Designing a minibinder against a DUF3006 domain-containing protein

The surface this binder covers has two parts: a helix bearing hydrophobic and positively charged side chains, and a patch of strands and loops rich in acidic and polar ones. The target is a DUF3006 domain-containing protein from Eubacteriales, possibly just one domain of it, and the binder has 79 residues. Nothing here was measured; every structure and outcome is computed.

Target sequence: MKYAIDRFEEDIAVLQDDDGNCTDVKRALLPEDVRQGDVLIYENQKWRHDAQETSDRRKKVLSLQERILKKKK

Starting binder: SLRERVALRRRIRKVLKSRGFDVISAEGSKILLAEKPDDDDAMVKVSDDGNSIYVINNPDVYYLLRKYFPDVEVIEEVN

This is the structural model for those sequences.
Amino acid sequence: MKYAIDRFEEDIAVLQDDDGNCTDVKRALLPEDVRQGDVLIYENQKWRHDAQETSDRRKKVLSLQERILKKKK
Amino acid sequence: SLRERVALRRRIRKVLKSRGFDVISAEGSKILLAEKPDDDDAMVKVSDDGNSIYVINNPDVYYLLRKYFPDVEVIEEVN
Repeated sequence: MKYAIDRFEEDIAVLQDDDGNCTDVKRALLPEDVRQGDVLIYENQKWRHDAQETSDRRKKVLSLQERILKKKK
Repeated sequence: SLRERVALRRRIRKVLKSRGFDVISAEGSKILLAEKPDDDDAMVKVSDDGNSIYVINNPDVYYLLRKYFPDVEVIEEVN
């Protein structure tokens, strides 16, 4: 199951799953260099950074923001 | 509070998904981006104090969120 980091709140990372549910995970349990917007996979009781999905989602965010804002110029 | 703002964003996401939007977070979840075939895209922002919701580019989403969140100031932002 894939999760995206929504934001950090002190020592907690707020993650969102594919169903839109948010869950809180201690930052200490996540890979060291994760940032907001990174996509993580929970597997074998560990969190891993999914760099490919992270890149794909960042591209989609930029494209969508451009469409919304450019439409009204 | 922070917890209340997070809960509000989760509720907004659920409402948008119930209407067929795919929802993506941006800017550390301060911005929700919603897209759906055959409808305008929407950008939804929640103010830092959690008392205001801004809706951009989709008037139907604006009215929808006003309906679901009557105790929150929902504002249609023009770009």

Each candidate edits the incumbent, the best binder so far, and is compared with it.

Candidate 1. What does Ala42Val do to affinity for the target? Prediction: nothing meaningful. In the binder's third strand, alanine and the bulkier valine both only graze target Ile68. The starting design remains the incumbent.

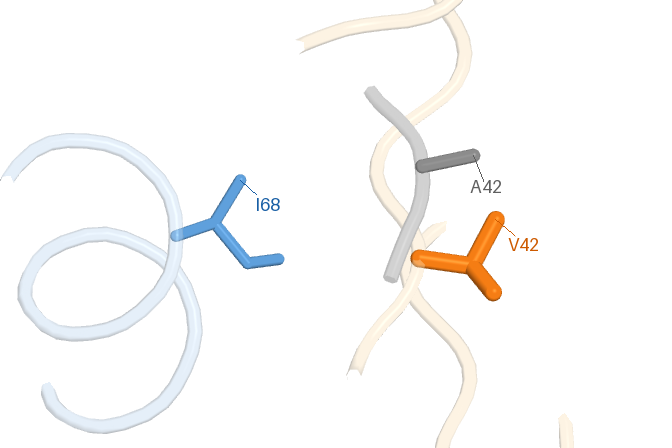
Ala42Val beside target Ile68, with the old side chain gray, the new one orange and target residues blue. Only one of the repeated predictions is pictured each time, with dashes for its possible hydrogen bonds; the discussion ignores those that don't recur across predictions.

Candidate 2. Is the binder worse after Asp41Ser? Prediction: no, it binds about the same. This third-strand aspartate lies against target Leu64 and Ile68 and forms a salt bridge with Arg67. Serine keeps Ile68 and adds a backbone hydrogen bond to target Lys71. Binder Asp39 takes over the Arg67 bridge, perhaps compensating. The edit is not kept.

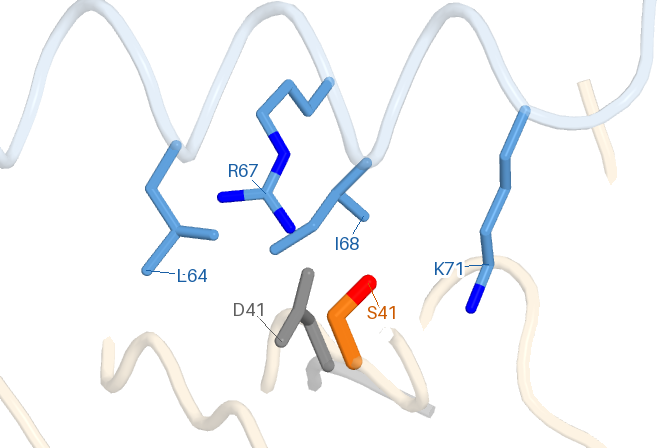
Asp41Ser with target Leu64, Arg67, Ile68 and Lys71.

Candidate 3. Do Arg9Asp, Leu33Lys and Asp40Ser help or harm binding? Prediction: they harm it. No reliable complex emerges, so only the old contacts offer clues. Removing binder Arg9 should ease repulsion with target Arg7, but Asp40 had bridged to target Lys71, and second-strand Leu33 had nestled against target Val61, Leu64 and Gln65, a greasy site for a charge. The incumbent stays.

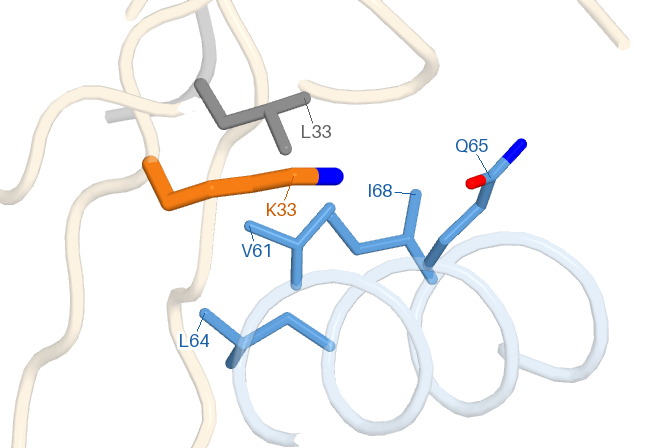
Leu33Lys with target Val61, Leu64, Gln65 and Ile68.

Candidate 4. In what direction, if any, do Arg13Tyr, Lys30Pro and Asn57Leu move binding? Prediction: sharply downward. In the incumbent, first-helix Arg13 hydrogen-bonds to target Gln16, while loop residues Lys30 and Asn57 brush target Arg7 and rest on Ile68, respectively. The variant's placement is uncertain, leaving the cause open, and it is dropped.

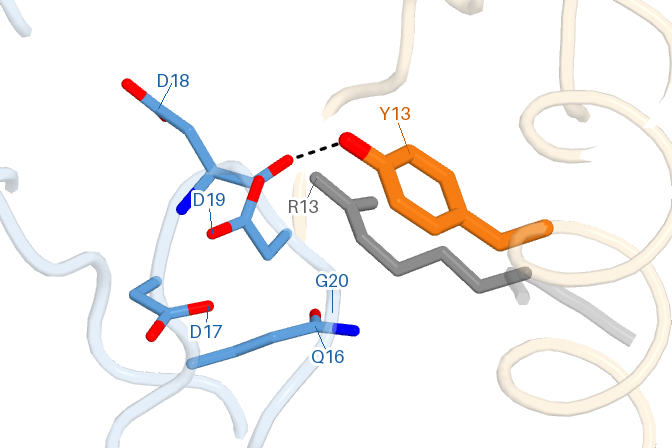
Arg13Tyr with target Gln16 through Gly20.

Candidate 5. With Leu2Lys, Lys30Pro and Ala34Arg, does the binder lose grip? Prediction: yes, its grip loosens. Binder Leu2 had leaned on target Glu9, and Ala34 had no lasting contact. Proline again appears at 30 and may strain that loop, but without a dependable complex this is a guess. Nothing carries forward.

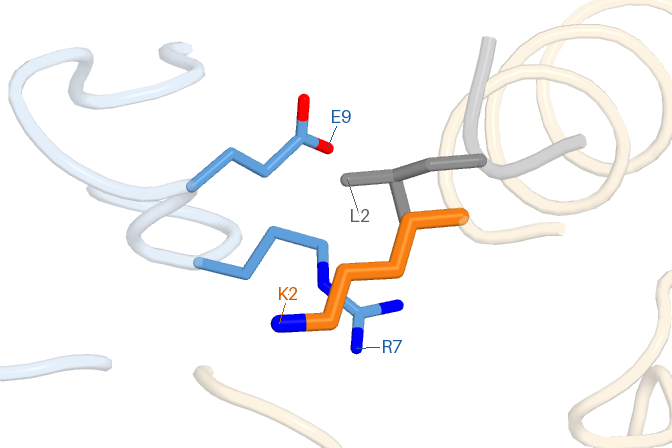
Leu2Lys, laid onto the earlier design's pose, with target Arg7 and Glu9.

Candidate 6. What is the likely effect of Arg10Leu, Ser29Lys and Met43Phe? Prediction: a large loss in binding. Binder Arg10 only skimmed target Cys22, but Ser29 hydrogen-bonded to target Asp6, and flexible Met43 fitted against target Ile68 and Leu69. Larger or stiffer replacements may fit poorly, though the new arrangement is unresolved. The incumbent holds.

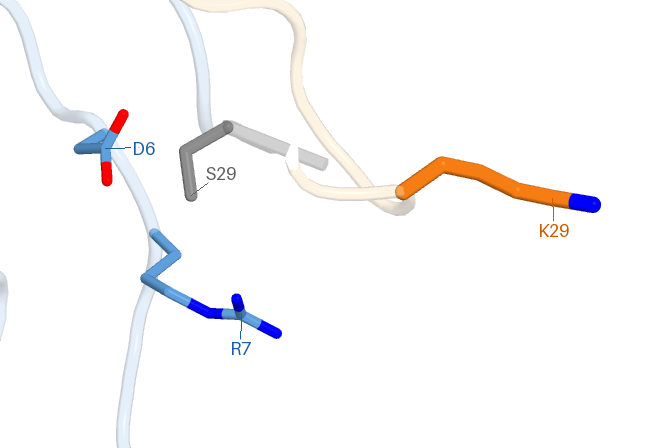
Ser29Lys, laid onto the earlier design's pose, with target Asp6 and Arg7.

Candidate 7. What do Gly28Trp, Ile31Gln and Leu33Ser do to affinity? Prediction: they lower it, and the docking is uncertain. Tryptophan adds bulk to a binder loop near target Asp6, Arg7 and Gln36. The other edits make the second strand more polar, plausibly removing hydrophobic cover from the target helix. All three are discarded.

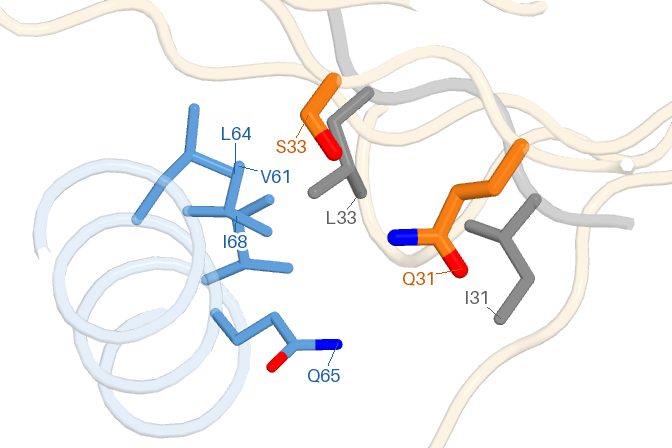
Leu33Ser and Ile31Gln with target Val61, Leu64, Gln65 and Ile68.

Candidate 8. Is the binder worse after Leu2Ala, Val6Ile and Lys17Arg? Prediction: no, it binds about the same. Along the first helix, Ala2 gives up target Glu9, Ile6 reaches target Cys22, and Arg17 keeps a hydrogen bond to the target's Asp18 backbone while adding a salt bridge to Asp19. These extra contacts bring no net benefit, so the incumbent stays.

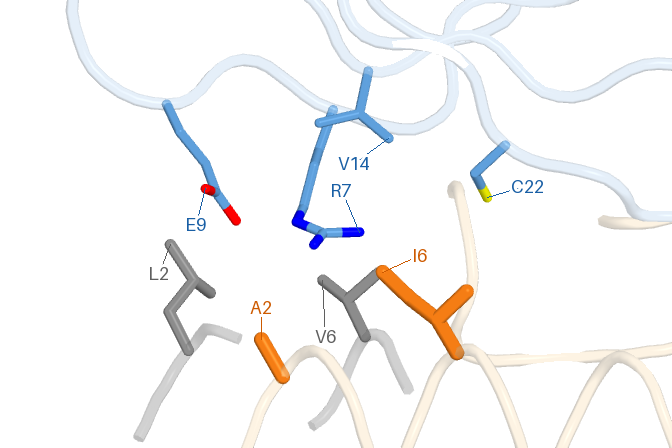
Val6Ile and Leu2Ala with target Arg7, Glu9, Val14 and Cys22.

Candidate 9. Do Lys17His, Ser25Gln and Leu33Gln help or harm binding? Prediction: they harm it. The edits put at risk hydrogen bonds from binder Lys17 to the target's Asp18 backbone and from Ser25 to target Gln16, along with Leu33's hydrophobic fit. No trustworthy structure shows which matters, and none is kept.

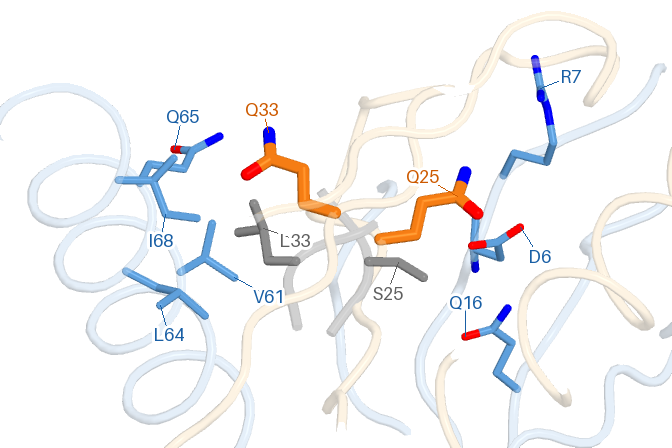
Leu33Gln and Ser25Gln, laid onto the earlier design's pose, with target residues including Gln16, Val61, Leu64 and Gln65.

Candidate 10. Which way, if any, do Arg3Pro, Arg13Phe and Asp39Gly move binding? Prediction: strongly upward. Binder position 13 trades its hydrogen bond to target Gln16 for a ring lying across Gln16, Asp18, Asp19 and Gly20. Positions 3 and 39 make no steady contact before or after. A flat ring may suit this loop, but the edits are not separated, and the similar tyrosine was part of an earlier loss. This becomes the incumbent.

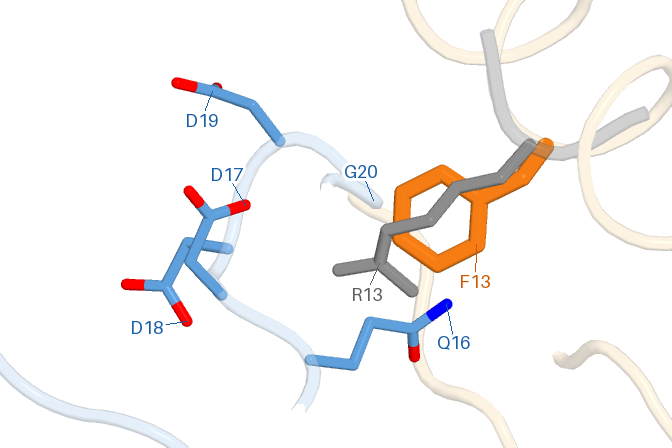
Arg13Phe with target Gln16 through Gly20.

Candidate 11. With Arg10Asn, does the binder lose grip? Prediction: no, its grip tightens greatly. This first-helix arginine grazed target Gly20, and asparagine only grazes Gln16 and Cys22, so contacts do not explain the gain. A short polar residue may simply be easier to accommodate. The edit joins the incumbent.

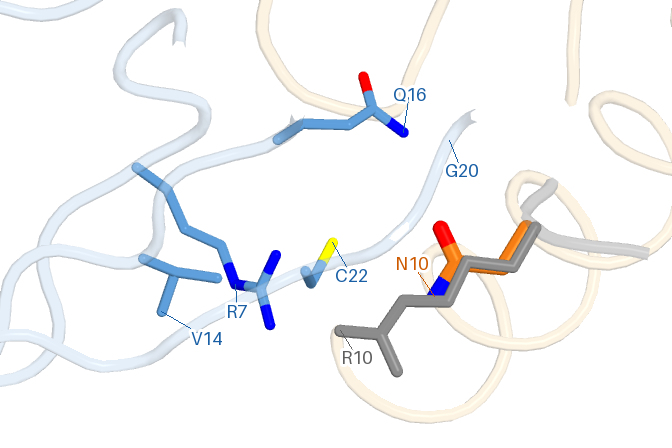
Arg10Asn with target Arg7, Val14, Gln16, Gly20 and Cys22.

Candidate 12. What is the likely effect of Arg9Asn, Glu27Leu and Asp41Tyr? Prediction: a large loss. Binder position 9 gives up a salt bridge to target Asp6, while 27 still just brushes target Gln36. Tyr41 spreads over target Leu64, Arg67 and Ile68 and hydrogen-bonds to Arg67, but forfeits bridges to Arg67 and Lys71. Lost charge pairing may contribute, though serine at 41 was tolerated earlier. The candidate is dropped.

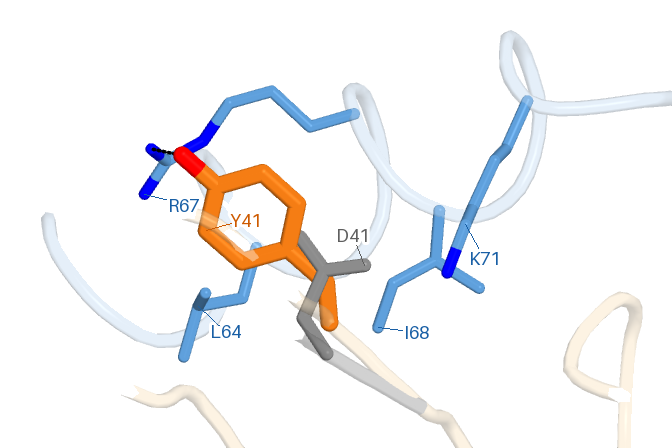
Asp41Tyr with target Leu64, Arg67, Ile68 and Lys71.

Candidate 13. What do Val6Ala, Ala42Val and Lys45Ile do to affinity? Prediction: they raise it. Binder Ala6 draws back from target Arg7, Val42 still grazes target Ile68, and position 45 stays off the interface. Contacts offer little explanation, although valine and isoleucine suit strands and might steady the third one. All three enter the incumbent.

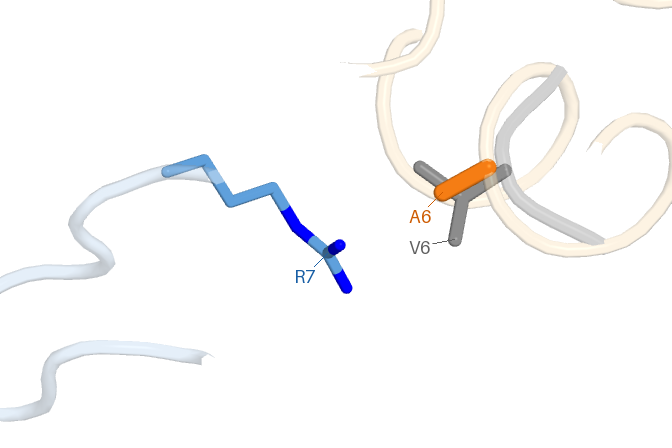
Val6Ala beside target Arg7.

Candidate 14. Is the binder worse after Phe13Gly, Ile24Tyr and Ser29Tyr? Prediction: yes, much worse. Glycine abandons target Gln16, Asp19 and Gly20 and may loosen the binder's helix. Tyr24 adds target Leu64 to its Lys60 contact, and Tyr29 reaches target Arg7 and Gln36, but binder Ser25 loses its hydrogen bonds to target Gln16 and Arg57. The incumbent stands.

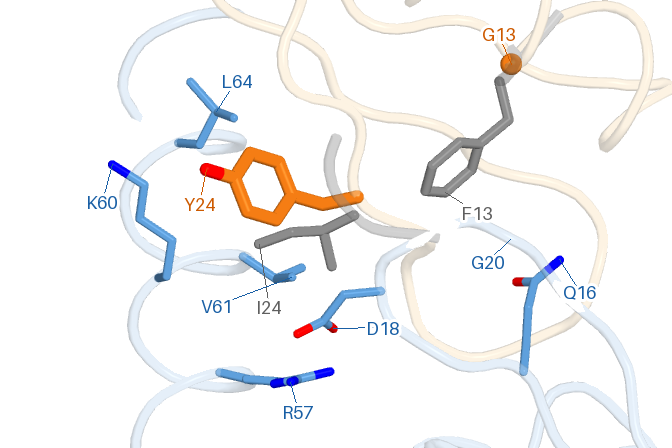
Ile24Tyr and Phe13Gly with target residues including Gln16, Gly20, Lys60 and Leu64.

Candidate 15. Do Ala6Asp, Glu35Leu and Asn57Met help or harm binding? Prediction: they harm it badly. Binder Asp6 pairs with target Arg7 but sits near the target's own Asp6. Leu35 keeps target Leu64 yet loses salt bridges to Lys60 and Arg67. Met57 lies on target Lys71 and Lys72, giving up hydrogen bonds to Ile68, Lys71 and Lys73. Greasy contacts seem a poor substitute here, and the edits are discarded.

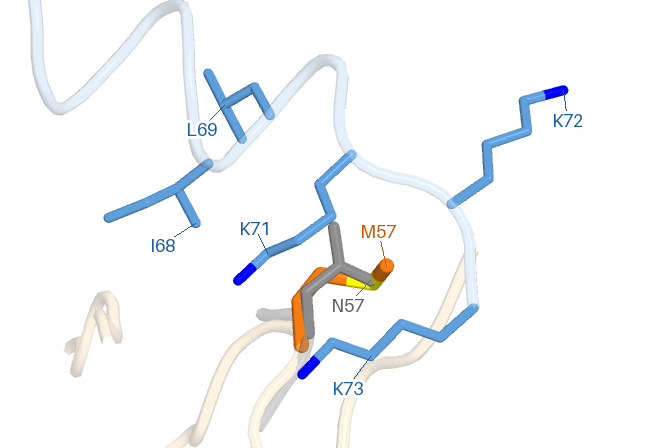
Asn57Met with target Ile68, Leu69, Lys71, Lys72 and Lys73.

Candidate 16. Which way, if any, do Gly28Thr, Leu33Lys and Asp41Ser move binding? Prediction: steeply downward. Binder position 28 keeps its faint contacts. Lys33 retains leucine's neighbors and hydrogen-bonds to target Gln65, but brings charge near Val61 and Leu64. Ser41 hydrogen-bonds to target Lys71 but loses both salt bridges. Since Asp41Ser alone was neutral in the starting design, suspicion leans toward the other two. None is kept.

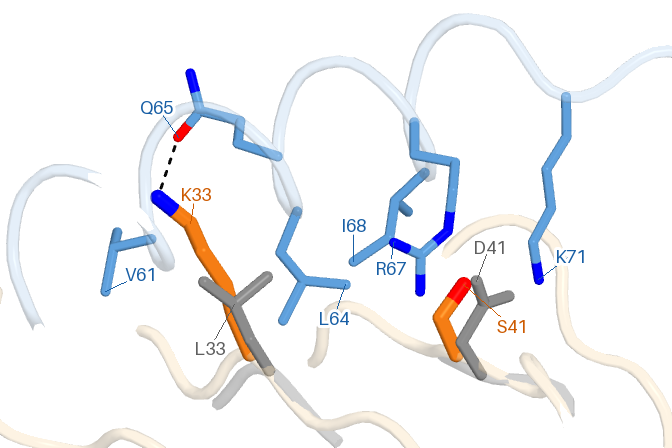
Leu33Lys and Asp41Ser with target Val61, Leu64, Gln65, Arg67, Ile68 and Lys71.

Candidate 17. With Val78Tyr, does the binder lose grip? Prediction: no, its grip stays about the same. Near the binder's end, either side chain rests on target Lys73, while neighboring Asn79 loses its backbone hydrogen bond to that lysine. The incumbent is unchanged.

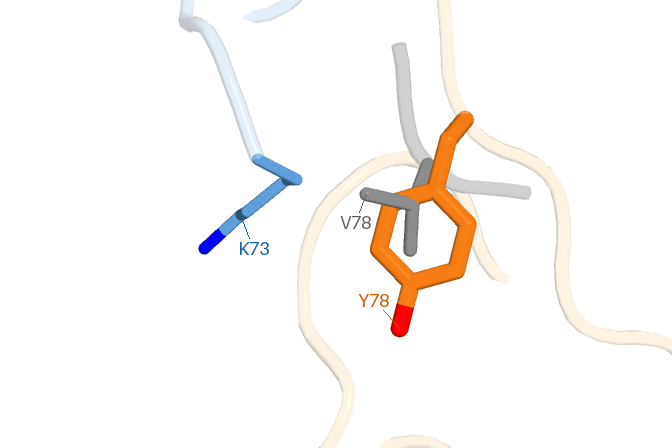
Val78Tyr beside target Lys73.

The best design is candidate 13, predicted to bind far better than the start, with a confidently modelled interface. It carries Arg3Pro, Val6Ala, Arg10Asn, Arg13Phe, Asp39Gly, Ala42Val and Lys45Ile.

Final binder: SLPERAALRNRIFKVLKSRGFDVISAEGSKILLAEKPDGDDVMVIVSDDGNSIYVINNPDVYYLLRKYFPDVEVIEEVN

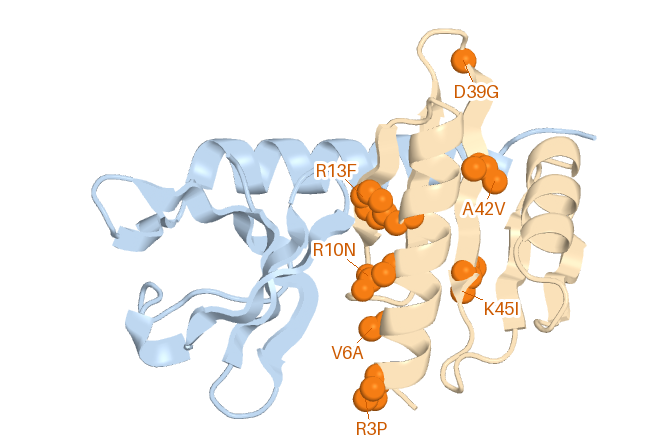
The final complex, target pale blue and binder pale orange, with side chains that differ from the start as orange spheres.

What does this target want? Along its helix, the predictions favor hydrophobic binder residues: Leu33 against target Val61 and Leu64, Met43 against Ile68 and Leu69, and Ile24 against Lys60. Acids flank them, with binder Glu35 meeting target Lys60 and Arg67, and the more replaceable Asp41 meeting Arg67 and Lys71. Binder Asn57 and Asn79 hydrogen-bond to the helix end and tail.

On the strands and loops, the predictions favor binder Phe13 over target Gln16, Asp19 and Gly20, a short polar Asn10, and a small Ser25 bonding to target Gln16. Positive Arg9 and Lys17 meet target Asp6 and Asp19. The choices to avoid are polar or charged residues at binder position 33, larger residues at 28 and 29, proline at 30, and greasy replacements at 35 and 57, though each was tried only alongside other edits.